The target was a DUF2487 family protein from Brevibacillus, possibly a single domain of it.

Target sequence: MQWNVEELQGFEAVRPYYDSAILPHYIFDKKLSIATNATRMGYLSSLAMAVEQRLKGRIVLFPLMYQIKEDAAGPNEIQLPNEFDYHFILRFSGIDVHLPQYQDVDTHVEFLTISDEDLESEIRFQITCDVLYQEILQIWQKHKR

Starting binder, a 63-residue minibinder: NSFEEATRNFFSSIADLIKREIKKHLDDDDDGDDDELLEKVGEILIIGAEQFVKLMRRLRERQ

The two are predicted to dock like this:
């Protein structure tokens, strides 16, 4: 399910069928040009959309979330909606990120990591999409309810 | 086991990508570009092997 008004109308009626979320998460790097950050953000968003289209059901795709890389403040913390049994955080590798504590929540949080070399061609995009699709299927299979 | 199933599914996806490139080549009006098809198939296989190793590492780390 895509994150737009048309598809999310009536979500409450179908809510039990959607136990998973894809959360594309980008950390803006001030050392990179605006164009480079925009290209990486666009790739991440497009990849998340392609993965949702292949899964077709059970999953809600959130809009890309971003935060500014903090150099002096310590590791970046990701906040989750906590509306789902599974939260798939789609992100680039190489940046230190922390989750909040989940003492009273029985939810699965999984990092799906890509690298900058994956941006180099359409072939790499398609194969990366297949890898992420297989990872999600294996996570669901391992944790069958 | 789950690694065997993931392997089968991943290489089935690779085969499907190759089939799509072959179909595009056969449907293309640009004659005689077999070297371009071979180059694309080779690229799919190389990238596929590379990404397969990443996939298996990620699945092992979740065990």
């Amino acid at each position: 399910m895509q994150w737009n008004v048309e598809e999310l109308q009536g979500f409450e009626a179908v809510r039990p069928y959607y136990d998973s979320a894809i959360l594309p998460h980008y950390i803006f790097d001030k050392k990179l040009s605006i164009a480079t950050n925009a290209t990486r953000m666009g790739y991440l968003s497009s990849l998340a959309m392609a993965v949702e289209q292949r899964l077709k059901g059970r999953i809600v795709l959130f809009p890309l979330m971003y935060q500014i890389k903090e150099d002096a403040a310590g590791p970046n913390e990701i906040q989750l909606p906590n509306e789902f049994d599974y939260h798939f955080i789609l992100r680039f590798s190489g940046i230190d990120v922390h989750l909040p504590q989940y003492q009273d929540v029985d939810t699965h949080v999984e990092f799906l990591t890509i690298s900058d070399e994956d941006l180099e061609s359409e072939i790499r995009f398609q194969i990366t999409c297949d890898v992420l699709y297989q990872e999600i299927l294996q996570i669901w299979q391992k944790h069958k309810r | 086991n789950s690694f065997e199933e993931a392997t089968r599914n991943f290489f089935s996806s690779i085969a499907d990508l190759i089939k799509r490139e072959i179909k595009k080549h056969l449907d293309d009006d640009d004659d005689g570009d077999d070297d371009e098809l071979l180059e694309k198939v080779g690229e799919i296989l190389i990238i596929g092997a590379e990404q397969f190793v990443k996939l298996m590492r990620r699945l092992r780390e979740r065990q």

The site lay mainly on the target's C-terminal helical surface, where hydrophobic Ile123, Ile127 and Val131 sat among charged residues such as Glu117, Asp118, Arg124 and Glu135, beside a strand running from Glu110 to Thr113. The binder faced it with two helices. All structures and outcomes here were computed, with effects judged by comparing predicted interfaces, and nothing was measured.

The first design, Ile44Phe + Lys54Tyr, altered the binder's second helix, where Ile44 rested on target Ile123 and Lys54 formed a salt bridge with target Glu117. It ranked far worse than the start. No reliable binding mode emerged, so neither aromatic ring could be singled out.

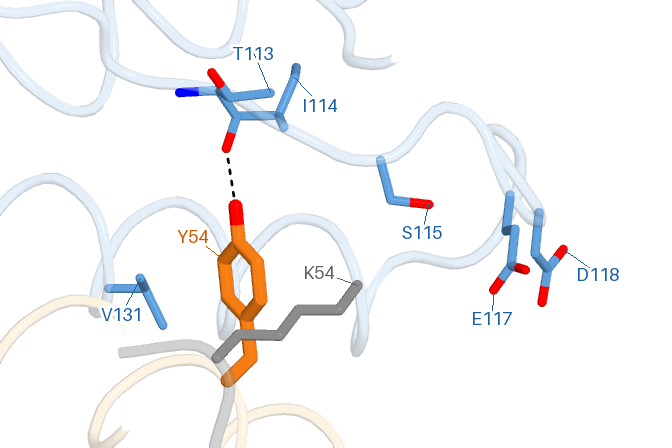
Lys54Tyr near target Thr113, Glu117 and Asp118, with the old side chain gray, the new one orange and target residues blue. In every panel, a dashed line is a polar contact in that particular model; the discussion ignores those that don't recur across predictions.

Phe10Met + Leu55Val changed a residue on each binder helix: Phe10 lay against target Ile127 and Val131, and Leu55 against Val131 and Gln134. The design was predicted to bind much more weakly, and its placement was uncertain. A flexible methionine and a shorter valine may have covered this hydrophobic patch poorly.

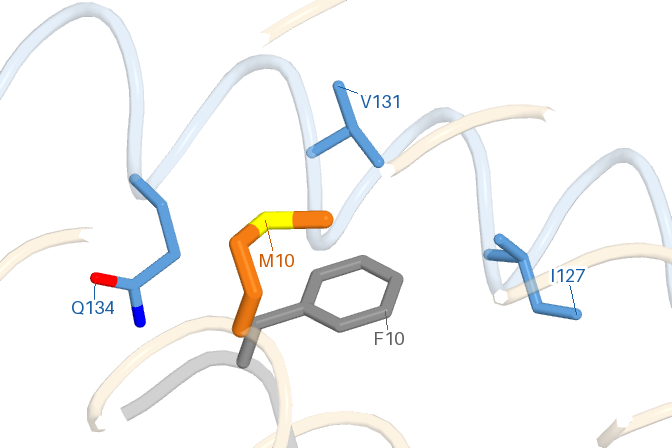
Phe10Met with target Ile127, Val131 and Gln134.

Asn9Ile + Phe10Tyr + Leu17Val fell on the first helix. Asn9 grazed target Gln134, Phe10 covered Ile127 and Val131, and Leu17 met Gln126 and Ile127. The modelled interface deteriorated. Ile9 reached target Gln134, Glu135 and Gln138, but Tyr10 had no stable contact, Val17 kept only Ile127, and binder Ala6 and Leu59 left Gln138. The helices seemed to have shifted, perhaps because a hydroxyl suited the nonpolar patch badly.

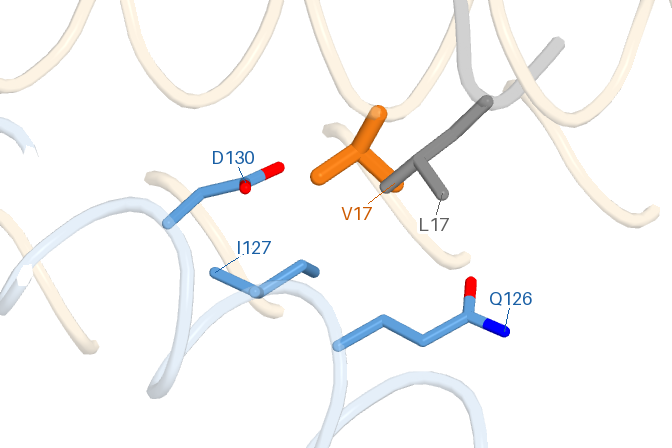
Leu17Val with target Gln126, Ile127 and Asp130.

In Glu5Thr + Ile44Met, the outgoing Glu5 had hydrogen-bonded to target Gln141, and Ile44 had touched Ile123. The pair was predicted to be deleterious. The complex was too uncertain to interpret, although this was another setback involving the replacement of Ile44.

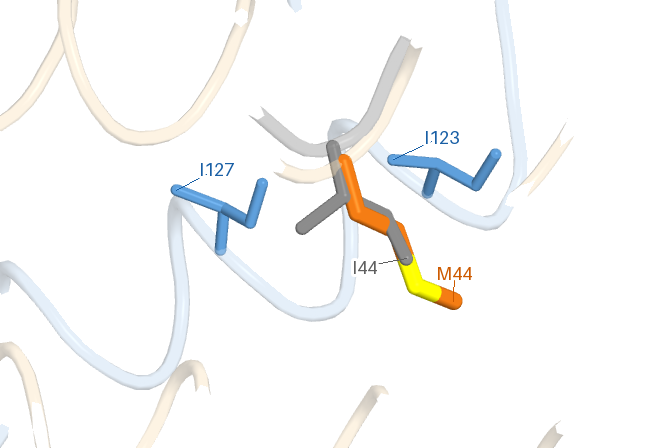
Ile44Met with target Ile123 and Ile127.

Ile47Val trimmed a second-helix side chain that contacted target Ile123, Arg124 and Ile127. This design was predicted to bind more tightly and became the current lead. Val47 retained Arg124 and Ile127, and binder Glu43 gained a hydrogen bond to target Ser121, while the salt bridge from binder Lys54 disappeared. The smaller side chain may have let the helix settle more comfortably.

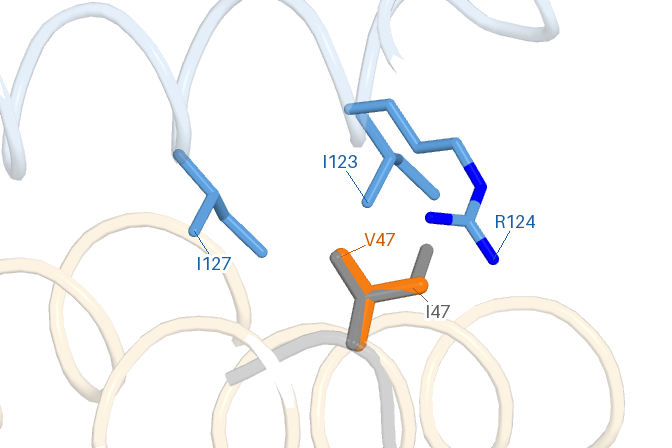
Ile47Val with target Ile123, Arg124 and Ile127.

Glu50Tyr + Arg62Tyr replaced two charges on the second helix. Glu50 paired with target Arg124, though close to the like charge of Glu117. Arg62 bridged target Glu110 and Glu135, hydrogen-bonded to the Phe111 backbone, and touched Ile139 and Lys142. Predicted binding was greatly impaired. Tyr50 only brushed Glu117, and Tyr62 stayed against Glu135, Ile139 and Lys142 but lost the strand. The missing salt bridges were the likely cost.

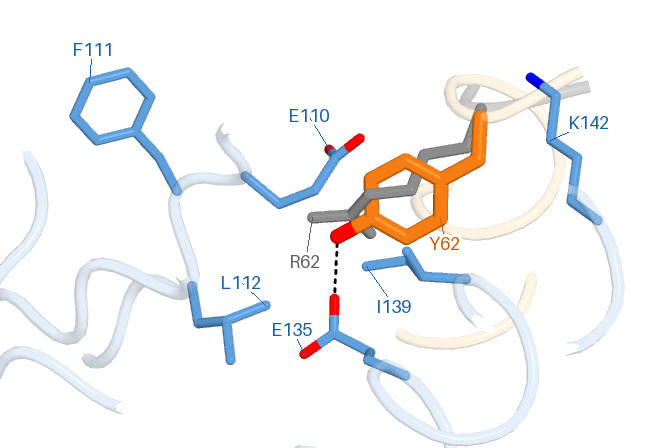
Arg62Tyr with target Glu110, Phe111, Glu135, Ile139 and Lys142.

Next came Ser12Ala + Glu39Ala + Gln51Lys. Only Gln51, on the second helix, had a persistent target contact, with Ile127. The modelled interface improved, and all three mutations entered the current lead. Lys51 formed a salt bridge with target Asp118 and lay across Ile127 and Val131. Its charged tip and hydrocarbon stem plausibly suited this boundary between acidic and nonpolar surface, though the alanines, which stayed off the target, might have helped by favoring helix formation.

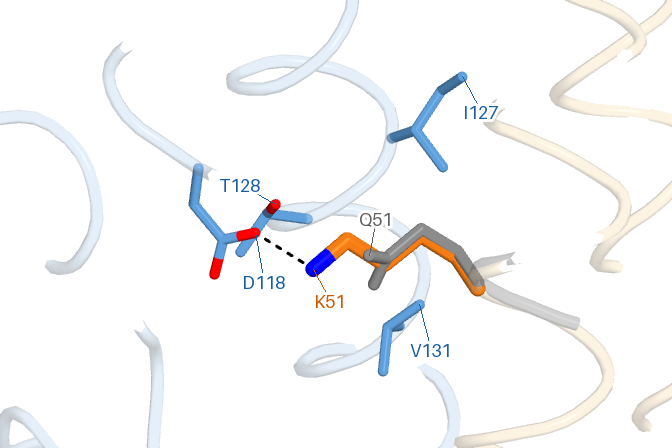
Gln51Lys with target Asp118, Ile127, Thr128 and Val131.

Phe3Arg + Thr7Ser + His25Phe varied the first helix, where Phe3 skimmed target Gln138 and the other two had no lasting contact. The combination was predicted to be neutral and was not kept. Arg3 remained just as peripheral, and new packing between binder Lys40 and target Ile123 brought no evident benefit.

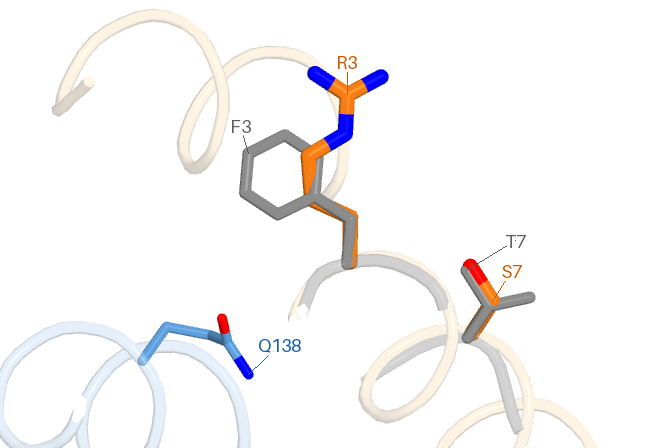
Phe3Arg and Thr7Ser with target Gln138.

Glu43Asp shortened the binder side chain that hydrogen-bonded to target Ser121 and leaned on Ile123. It ranked worse than the current lead. Asp43 held neither contact, and binder Phe10 lost touch with target Asp130. Since the charge was unchanged, reach was probably what mattered.

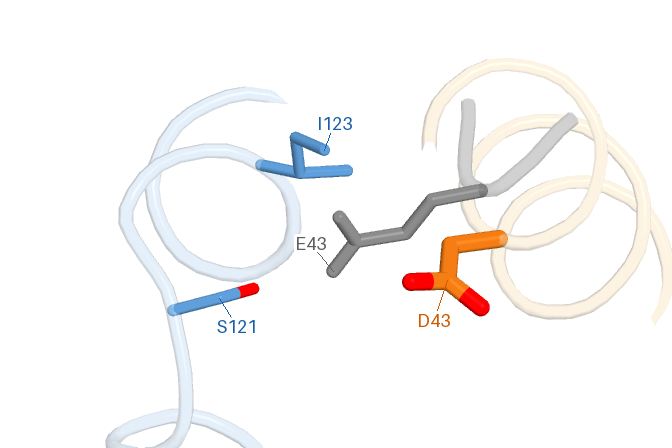
Glu43Asp with target Ser121 and Ile123.

Gly48Phe added a ring where the second helix only just met target Ile127. The mutation was predicted to be strongly deleterious. Phe48 gained no real packing on the target, and binder Leu55 lost target Gln134, while binder Ser13 and Lys40 picked up contacts. These changes hardly explained so large a drop; the ring may have crowded the binder's own helices.

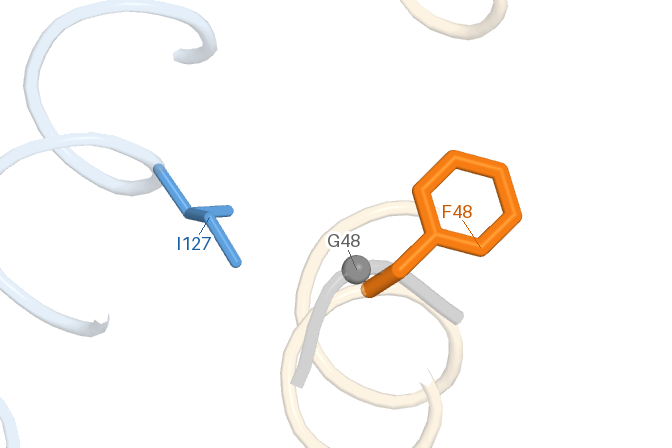
Gly48Phe with target Ile127.

His25Phe + Leu26Ile altered the far end of the first helix, clear of the target. The ranking was essentially unchanged, and the current lead stood. Neither replacement reached the target.

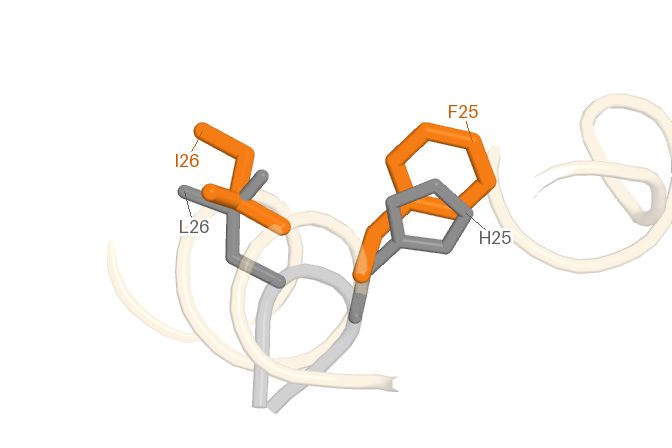
His25Phe and Leu26Ile, with no target residue near enough to draw.

Ala6Tyr + Val47Glu + Leu55Lys spanned the interface: Ala6 sat against target Gln138, Val47 against Arg124 and Ile127, and Leu55 against Val131 and Gln134. The design was predicted to bind far more weakly, with no dependable docking arrangement. Charges on the hydrophobic patch and bulk at position 6 were both plausible causes.

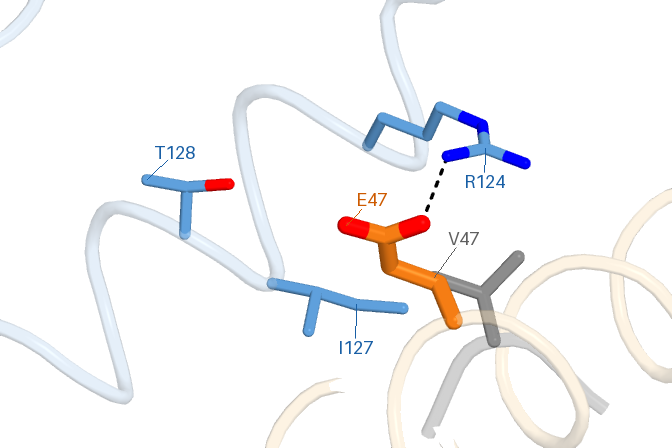
Val47Glu with target Arg124, Ile127 and Thr128.

Thr7Ser + Asp34Leu changed one residue on each helix, neither in regular contact with the target. The modelled interface stayed about as it was, and the mutations were dropped. Both new side chains also remained outside the site.

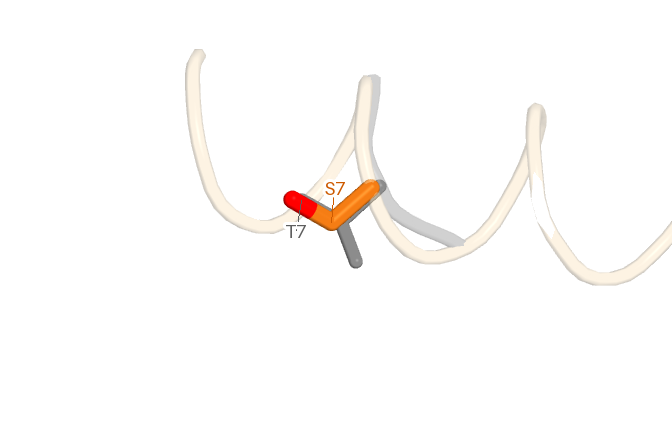
Thr7Ser, with no target residue near enough to draw.

Asp31Gly + Lys54Ile combined a loop position away from the target with Lys54, which in the current lead was again paired with target Glu117. The pair was predicted to improve binding and was carried forward. Neither new residue held a target contact, so the interface offered no explanation. Glycine may have eased the turn between the helices, and the Lys54 salt bridge appeared dispensable.

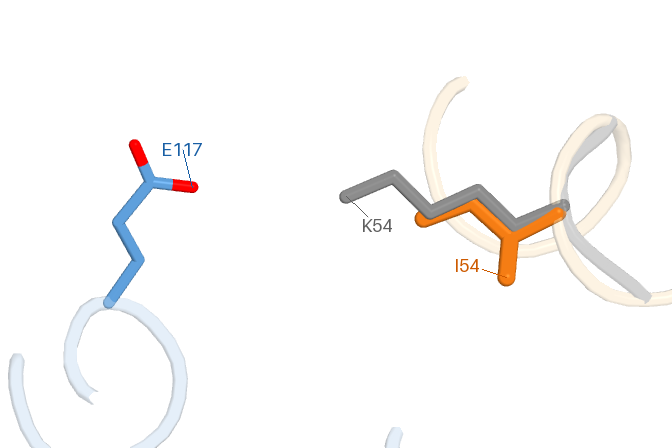
Lys54Ile with target Glu117.

In Ser2Val + Glu50Lys + Lys51Tyr, Ser2 had been at the fringe near target Gln138 and Gln141, while Glu50 and Lys51 had paired with Arg124 and Asp118, respectively. This design ranked worse. Val2 met target Gln138, and Lys50 bridged Glu117 but faced the positive Arg124. Tyr51 hydrogen-bonded to Asp118 and Arg124 and spread over Ile127, Thr128 and Val131. Meanwhile, binder Phe10 lost target Val131 and binder Arg58 lost a hydrogen bond to Thr113. The new contacts apparently did not compensate for those displaced.

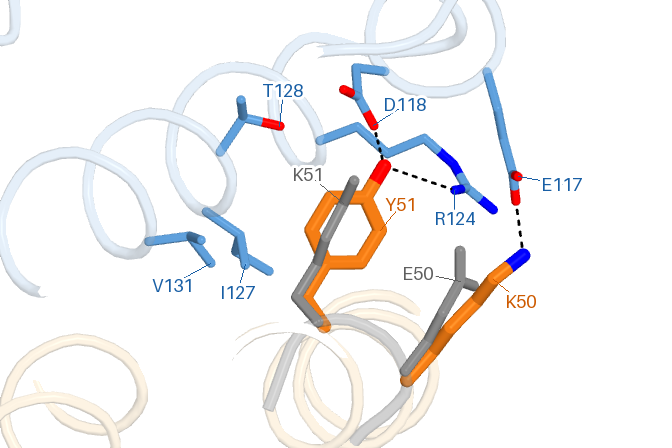
Lys51Tyr and Glu50Lys with target Glu117, Asp118, Arg124, Ile127 and Val131.

Val47Ile + Lys51Gln + Ile54Lys restored three starting residues. Val47 had touched target Arg124 and Ile127, Lys51 had engaged Asp118, Ile127 and Val131, and Ile54 had no firm partner. The modelled interface deteriorated sharply. Ile47 regained target Ile123, but Gln51 kept only Ile127, Lys54 merely approached Asp118, and binder Glu43 lost its bond to Ser121. Because Ala12, Gly31 and Ala39 remained, the earlier gains probably depended on these second-helix positions as a group.

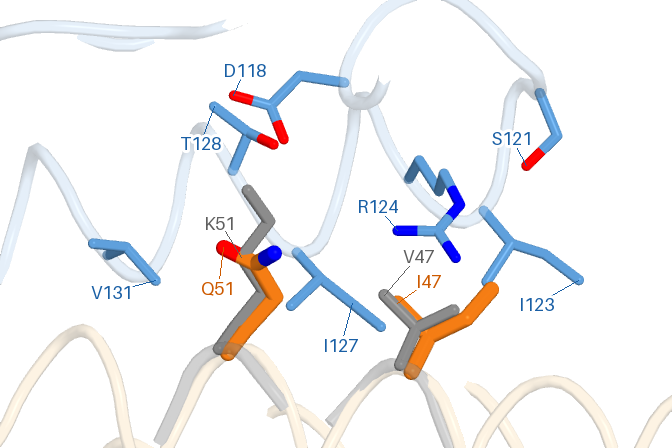
Lys51Gln and Val47Ile with target Asp118, Ser121, Ile123, Arg124, Ile127 and Val131.

The best design overall carried Ser12Ala + Asp31Gly + Glu39Ala + Ile47Val + Gln51Lys + Lys54Ile. It ranked far better than the start, and its interface was predicted with confidence.

Final sequence: NSFEEATRNFFASIADLIKREIKKHLDDDDGGDDDELLAKVGEILIVGAEKFVILMRRLRERQ

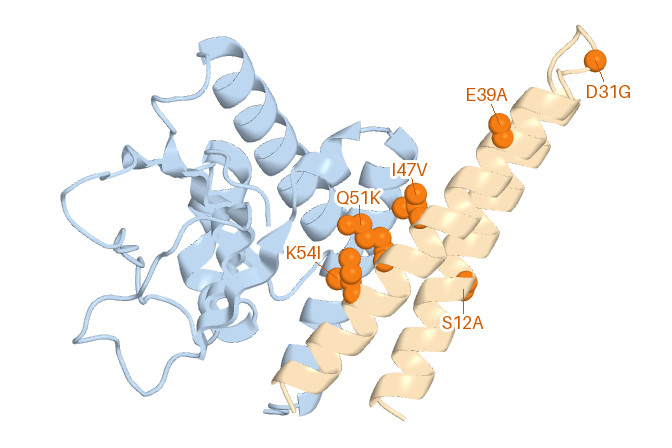
The final complex, with the target pale blue, the binder pale orange and side chains differing from the start as orange spheres.

The predictions favored a binder that covered target Ile123, Ile127 and Val131 with well-fitted hydrophobic side chains: Phe10, Ile14, Leu17, Ile44, Val47 and Leu55. Around these they favored long, complementary polar residues, with binder Glu43 reaching target Ser121, Glu50 facing Arg124, Lys51 facing Asp118, and Arg58 and Arg62 engaging Glu135 and the neighboring strand. Single mutations gave the clearest guidance: valine over isoleucine at binder position 47, glutamate over aspartate at 43, and glycine over phenylalanine at 48. Combined mutations argued more tentatively against putting charges on the hydrophobic patch or exchanging the salt bridges at 50, 51 and 62 for aromatic rings. Position 54 needed no salt bridge, and the changes tried at 3, 7, 25, 26 and 34 made little predicted difference.